A helical minibinder against a ribonuclease P protein

A phenylalanine projects from a helix of the ribonuclease P protein component from Bacteroidota, beside a strip of nonpolar strand residues. Lysines and arginines flank this greasy patch, where an acidic minibinder with three helices is modelled to sit. Every structure here is a prediction, and each change in binding is a model's assessment of that structure, with nothing measured.

Target sequence: MRTNFRKYERLCSKKYIENLFKKGESFVVYPLRIYLTTAHPVAYTGVQVVFAVPQRNFRKATQRNLLRRRLRESYRNNKQIISNLLYSTHFTIHIGFLYIAKEIENYSSIEEAMIKSLQLIAEKYKNSPIEEK

Starting binder: QEFSAEFVNSENGQALLEFLEGMLEDYQEEFENGDLSEEEREDLLEDYEDMLELHEAFRAAEAAAQ

The predicted pose of the binder on its target:
């Protein structure tokens, strides 16, 4: 079964959050933009994630909280698609999911995009990347 | 300074800002609504302070870039 999502799967390191946007790559699966980096782990291997909903598009905190909950739930329900990465012992993958649509999409649309995003990530790393740092 | 003017004005810099603000919002919600043990609260507070520091550094760099 899953480990504690909040403690082990949440991206919460200053260095790694910063590197995600300074050194990472990104792609779009509407309504999401996905940011990716890899790192050699110090304390944790596998996958760590973070979710964002832009304040400039959604001024009400309730709207942003709703959308972030949908993102988290769609990831939680589908993260097995990248199961080979979740249990890696050689590196950590950091993923940021940014909601880029200007309307509140329903859960099934968000979930379809999450599934596709995870499939693309699985394909990208099917041979376990090695990052030189 | 941690962030250059070029980065803070870039699309990726603005994305970082959105993620930091979202994380701070989520942490605040967890403090308010979570049944956190003392240990869990201390861990969350450390993460919150780290992200707040990074957010402040970003905002300071934005101000200096204007």
């Amino acid at each position: 079964m899953r480990t504690n999502f909040r403690k082990y799967e949440r991206l919460c390191s200053k260095k790694y959050i910063e590197n995600l946007f300074k050194k990472g790559e990104s792609f779009v699966v509407y309504p999401l933009r996905i940011y990716l980096t890899t790192a050699h782990p110090v304390a944790y291997t596998g996958v760590q994630v973070v979710f964002a909903v832009p304040q400039r598009n959604f001024r009400k905190a309730t709207q942003r909280n709703l959308l972030r909950r949908r993102l988290r739930e769609s990831y939680r329900n589908n993260k097995q698609i990248i199961s080979n990465l979740l249990y890696s012992t050689h590196f950590t993958i950091h993923i940021g999911f940014l909601y880029i649509a200007k309307e509140i999409e329903n859960y099934s649309s968000i979930e379809e995009a999450m599934i596709k995003s995870l499939q693309l990530i699985a394909e990208k790393y099917k041979n376990s990347p090695i990052e030189e740092k | 300074q941690e962030f250059s003017a070029e980065f803070v004005n870039s699309e990726n810099g603005q994305a970082l800002l959105e993620f930091l603000e979202g994380m701070l919002e989520d942490y605040q919600e967890e403090f308010e609504n979570g049944d956190l043990s003392e240990e869990e609260r201390e861990d969350l507070l450390e993460d919150y302070e780290d992200m707040l520091e990074l957010h402040e550094a970003f905002r300071a760099a934005e101000a200096a870039a204007q």

The phenylalanine is the target's Phe21. Each mutant is built on the baseline, the best design so far, and is compared with it. Replacements always refer to the binder.

The first mutant combines F7V, M23I and M51F. The binder's Phe7 rests on the target's Phe21 and Lys22, Met23 on its Ile17 and Val50, and Met51 on its Lys14 and Ile17. Computed binding goes down sharply. Ile23 keeps the same partners and Phe51 spreads onto the target's Cys12 and Ser13, but Val7 has no lasting contact, and the binder's Phe3 also lets go. Lost aromatic cover is a plausible cause, though no replacement is isolated.

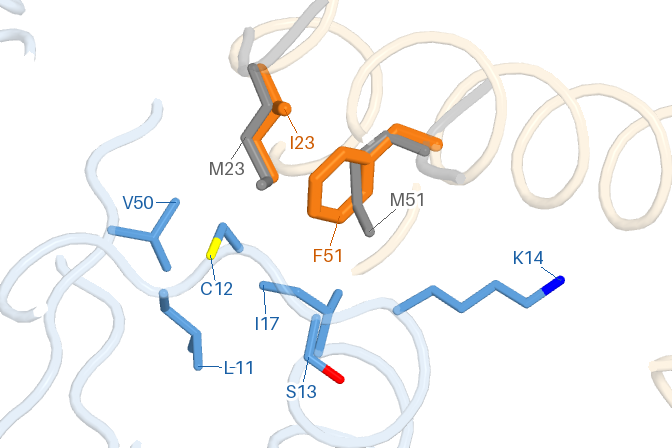
M51F and M23I near the target's Cys12, Lys14, Ile17 and Val50, with old side chains gray, new ones orange and target residues blue. In every panel, a dashed line is a polar contact in that particular model; only those that persist from model to model count as bonds in the text.

L16V shortens a binder leucine that lies against the target's Ile17 and Phe21. The mutant is far inferior by the score. The model cannot place it with confidence, so its contacts are uncertain. Valine may be too short for this patch, and it is less suited to a helix.

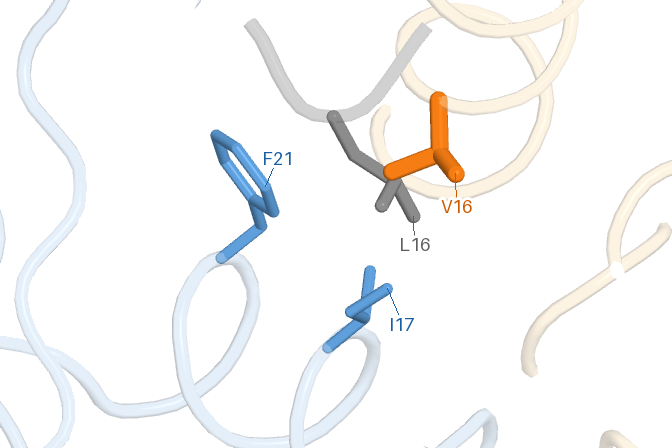
L16V beside the target's Ile17 and Phe21.

The binder's Glu25 forms salt bridges with the target's Arg64 and Arg68 and leans on the latter. The replacement E25D is predicted to destabilize the complex. Aspartate keeps the bridges but loses the packing, and nearby hydrogen bonds to the target's Gln55 disappear. Reach seems to matter here along with charge.

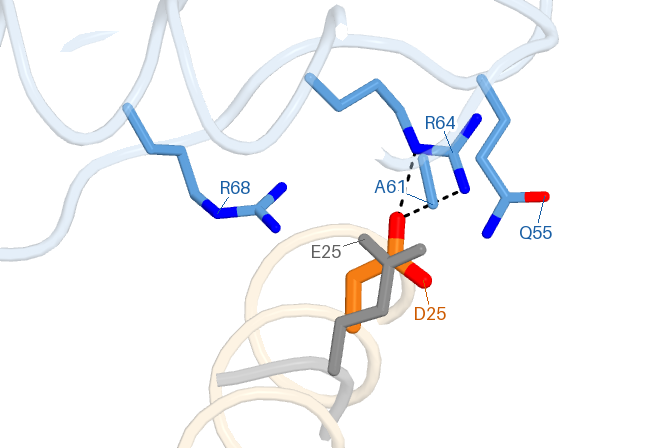
E25D with the target's Gln55, Arg64 and Arg68.

E18D and E46K come together. The binder's Glu18 touches the target's Pro54, hydrogen-bonds to the Gln55 backbone and pairs with Arg56, while binder Glu46 has no regular partner. Computed binding goes up, and both replacements enter the baseline. Asp18 gives up the hydrogen bond, retains the other interactions and adds the target's Leu98; Lys46 stays out of contact. The shorter acid may fit more snugly, but the credit cannot be divided.

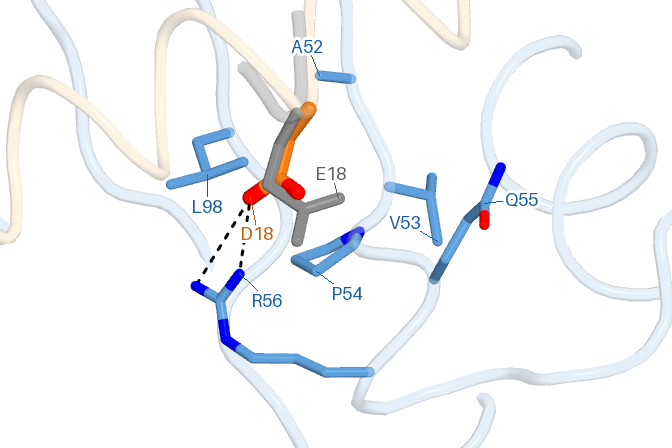
E18D among the target's Pro54, Gln55, Arg56 and Leu98.

A15F enlarges a binder alanine nestled against the target's Phe21 and Tyr35. This is predicted to destabilize the complex severely. The ring reaches the target's Arg33 and Leu98, but binder Glu11 loses its salt bridge to Arg33 and binder Asn12 slips off Phe21. The space probably suits only a small side chain.

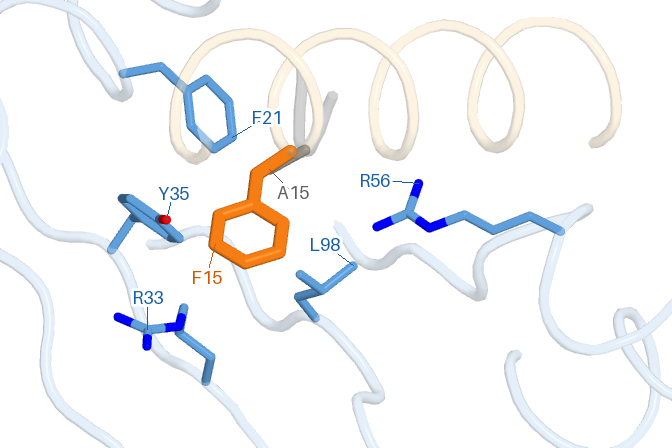
A15F with the target's Phe21, Arg33, Tyr35 and Leu98.

The next mutant carries F3L and D18N. The binder's Phe3 lies on the target's Glu18 and Lys22, and Asp18 has its salt bridge to the target's Arg56. By the score, the mutant is inferior. Leu3 only grazes Lys22, and neutral Asn18 keeps its packing without the bridge. Either loss could contribute.

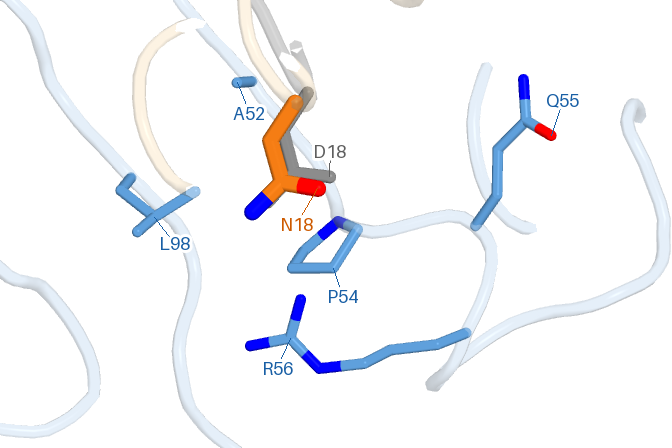
D18N near the target's Pro54, Arg56 and Leu98.

In the binder's third helix, Asp47 touches just the target's Cys12. With D47W, computed binding goes up, and the tryptophan is carried forward. Its ring extends across the target's Lys7, Arg10 and Cys12, and binder Asp43 gains packing on Lys7. Long basic side chains offer hydrocarbon surface as well as charge, which a broad aromatic ring presumably exploits.

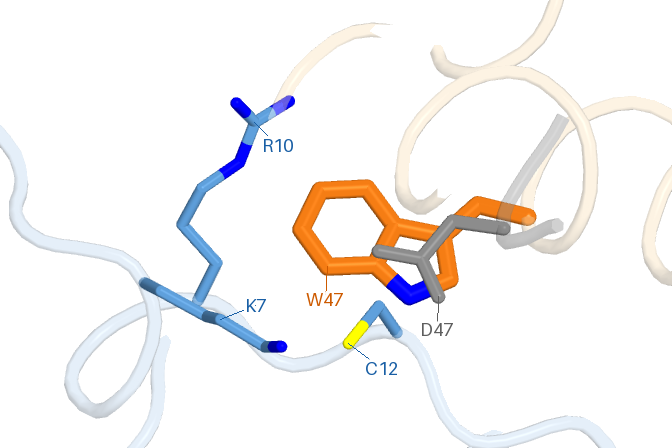
D47W against the target's Lys7, Arg10 and Cys12.

One helical turn away, M51Y replaces the methionine that contacts the target's Lys14 and Ile17. The score rates this mutant far inferior. Tyr51 hydrogen-bonds to the backbone of the target's Cys12 but leaves Lys14, and binder Trp47 comes off the target's Arg10. A rigid ring may disturb its neighbors where methionine can bend, consistent with the earlier mutant containing M51F.

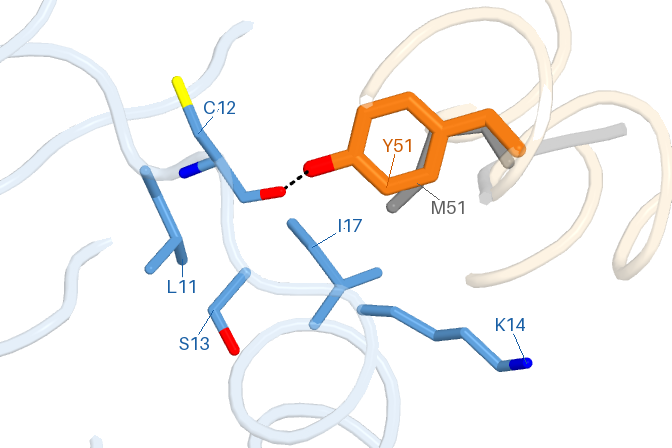
M51Y with the target's Cys12, Lys14 and Ile17.

F3Y adds a hydroxyl to the binder ring lying on the target's Glu18 and Lys22. Computed binding is essentially unchanged, and Phe3 stays. Tyrosine preserves the packing and hydrogen-bonds to that glutamate, a bond that may do little more than replace one with water.

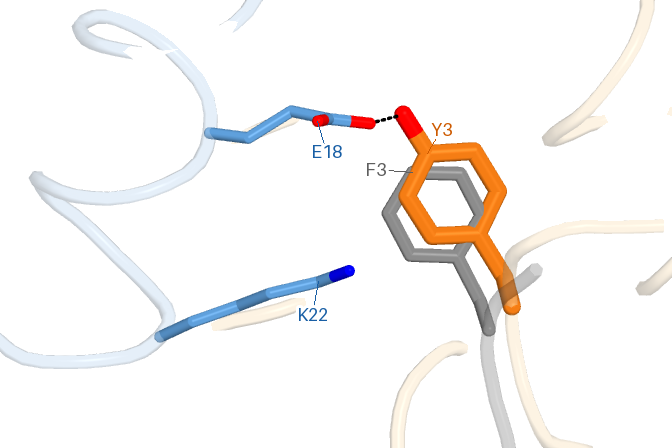
F3Y beside the target's Glu18 and Lys22.

F3Y is then joined by L16F and F19M. At this stage binder Leu16 touches the target's Phe21, while Phe19 sits among its Phe21, Tyr35, Val50 to Ala52 and Gly96 to Leu98. The mutant is level with the baseline by the score and is set aside. Tyr3 behaves as before, Phe16 adds the target's Ile17 and Glu18, and Met19 holds a smaller patch of Phe21, Val50, Ala52 and Gly96. Gains and losses may cancel, or both sites may simply tolerate other large nonpolar groups.

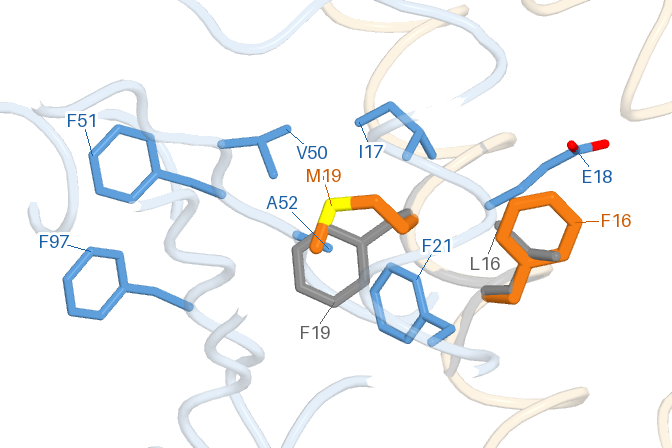
F19M and L16F near the target's Ile17, Phe21, Val50 and Ala52.

Another mutant brings F19M together with G22S and E29Q. Binder Phe19 fills the nonpolar patch, whereas Gly22 only brushes the target's Arg68 and Glu29 its Asn65. The combination is predicted to stabilize the complex and becomes the baseline. Met19 takes the same smaller patch as before. Ser22 meets the target's Ala52 and hydrogen-bonds to its Val53 backbone and Arg68, while Gln29 bonds to Asn65. These polar links are an attractive explanation, although none is tested alone.

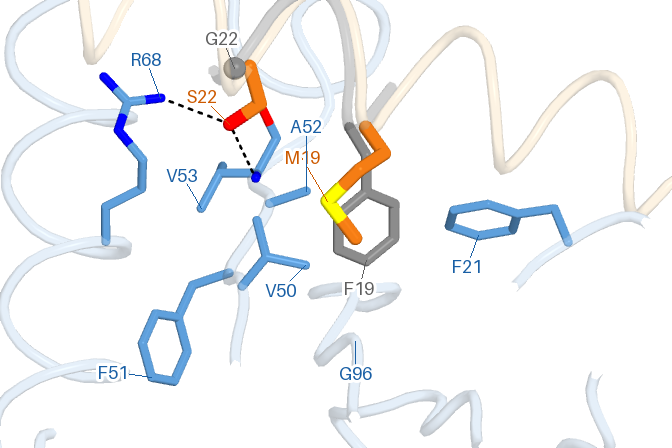
F19M and G22S with the target's Phe21, Ala52, Val53 and Arg68.

E21L, Y27P and E39D are applied together. Binder Glu21 has a backbone hydrogen bond with the target's Gln55, Tyr27 skims its Arg10 and Cys12, and Glu39 skims its Lys7. Computed binding goes down steeply. Leu21 rests on Gln55, Pro27 and Asp39 make no persistent contact, and binder Trp47 loses Lys7. Proline is the chief suspect, since it cannot donate the backbone hydrogen bond that a helix needs.

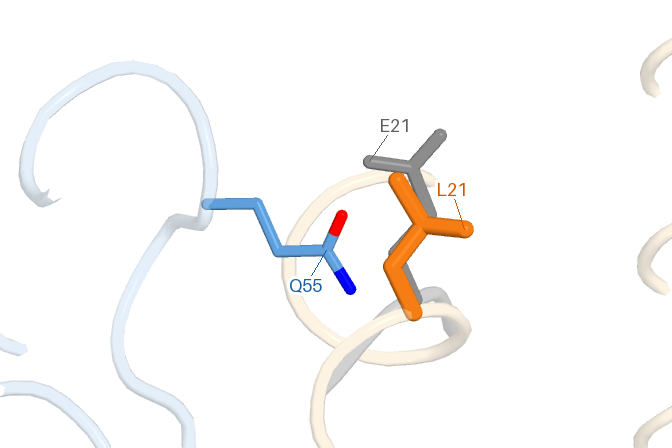
E21L next to the target's Gln55.

E21L alone again replaces the glutamate that bonds through the backbone to the target's Gln55. No real change in stability is predicted, and Glu21 remains. Leucine scarcely meets Gln55. The position appears permissive, which points to Y27P or E39D as the source of the preceding loss.

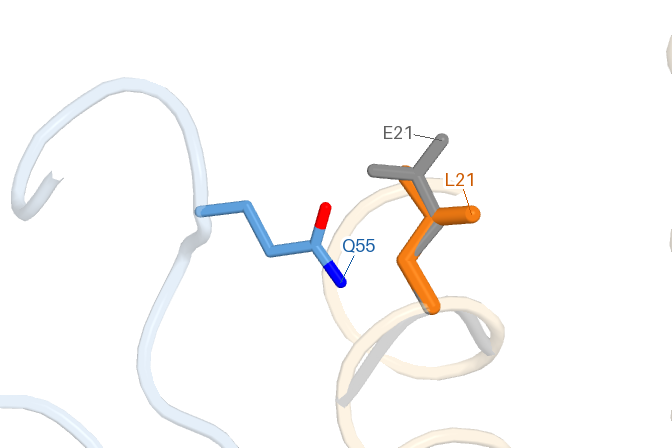
E21L as a single replacement, with the target's Gln55.

L16F and M23Q alter the binder leucine on the target's Phe21 and the methionine on its Ile17 and Val50. The score barely distinguishes the mutant from the baseline, which is kept. Phe16 again reaches the target's Ile17 and Glu18. Gln23 leaves Ile17, keeps Val50 and hydrogen-bonds to the target's Phe51 backbone, perhaps offsetting the cost of a polar group here.

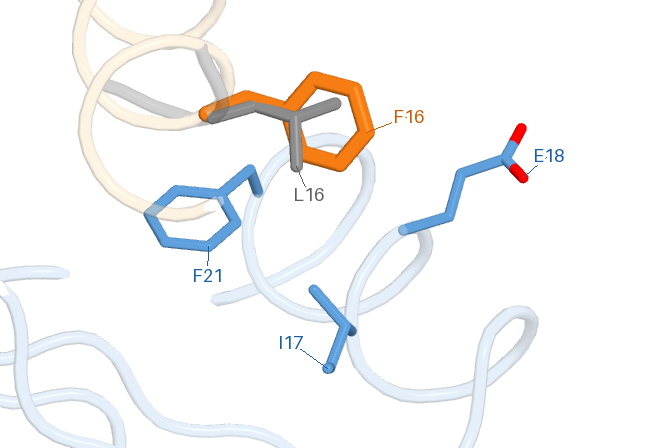
L16F with the target's Ile17, Glu18 and Phe21.

Binder Asn12 hydrogen-bonds to the backbone of the target's Phe21. The N12W mutant is inferior by the score. Tryptophan spreads over the target's Phe21, Gly24, Glu25, Ser26 and Tyr35, but the hydrogen bond is gone. The extra surface apparently cannot repay a well-placed polar interaction.

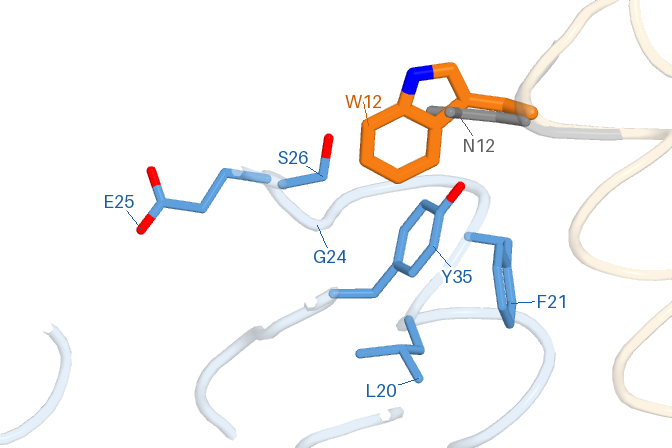
N12W near the target's Phe21, Gly24, Glu25, Ser26 and Tyr35.

D18V is paired with E21L, replacing the aspartate that meets the target's Pro54 and Arg56 and the glutamate beside its Gln55. Computed binding holds about steady, and neither is adopted. Val18 touches only Pro54, and Leu21 has no settled partner. The Arg56 salt bridge thus looks dispensable, which suggests that F3L may have mattered more than D18N in their shared mutant.

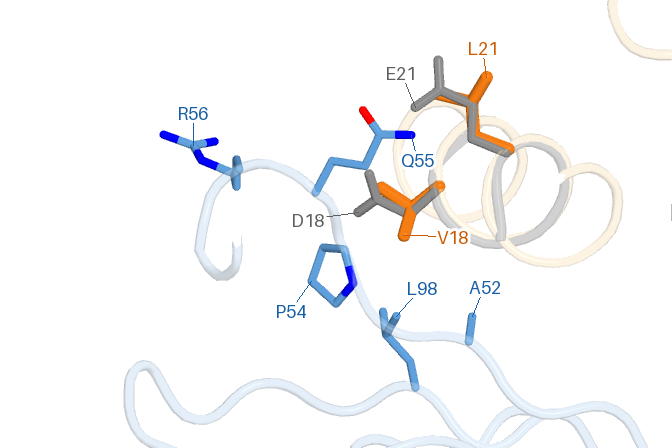
D18V and E21L with the target's Pro54, Gln55 and Arg56.

The best design overall carries E18D, F19M, G22S, E29Q, E46K and D47W. It is far superior to the starting binder by the score, and its interface is predicted with confidence.

Final binder: QEFSAEFVNSENGQALLDMLESMLEDYQQEFENGDLSEEEREDLLKWYEDMLELHEAFRAAEAAAQ

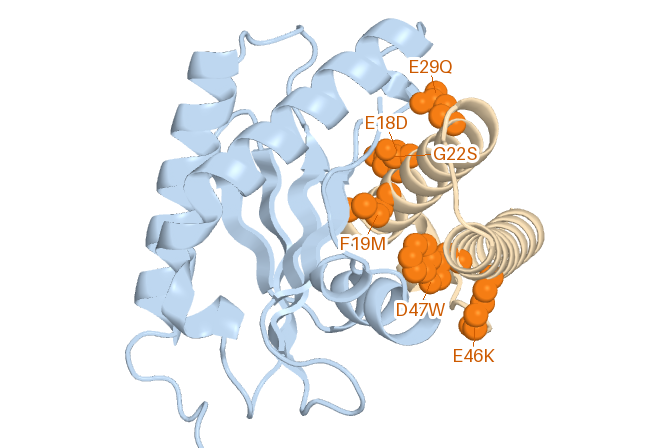
The final complex, with the target pale blue, the binder pale orange and side chains that differ from the start as orange spheres.

The predictions favor a binder that surrounds the target's Phe21 and the adjoining strands with fitted nonpolar groups: a small residue at binder position 15, leucine or phenylalanine at 16, and methionine or phenylalanine at 19. Aromatic rings at 3 and 7 appear worth keeping, as does the backbone hydrogen bond from Asn12. Toward the basic rim, they favor tryptophan at 47, flexible methionine at 51 and the reach of glutamate at 25, with binder Asp26 also engaging the target's arginines. Serine at 22 and glutamine at 29 supply hydrogen bonds in the best design, while 18 and 21 allow some latitude. The predictions argue against large rings at 12, 15 and 51, valine at 16, aspartate at 25 and, probably, proline within the central helix.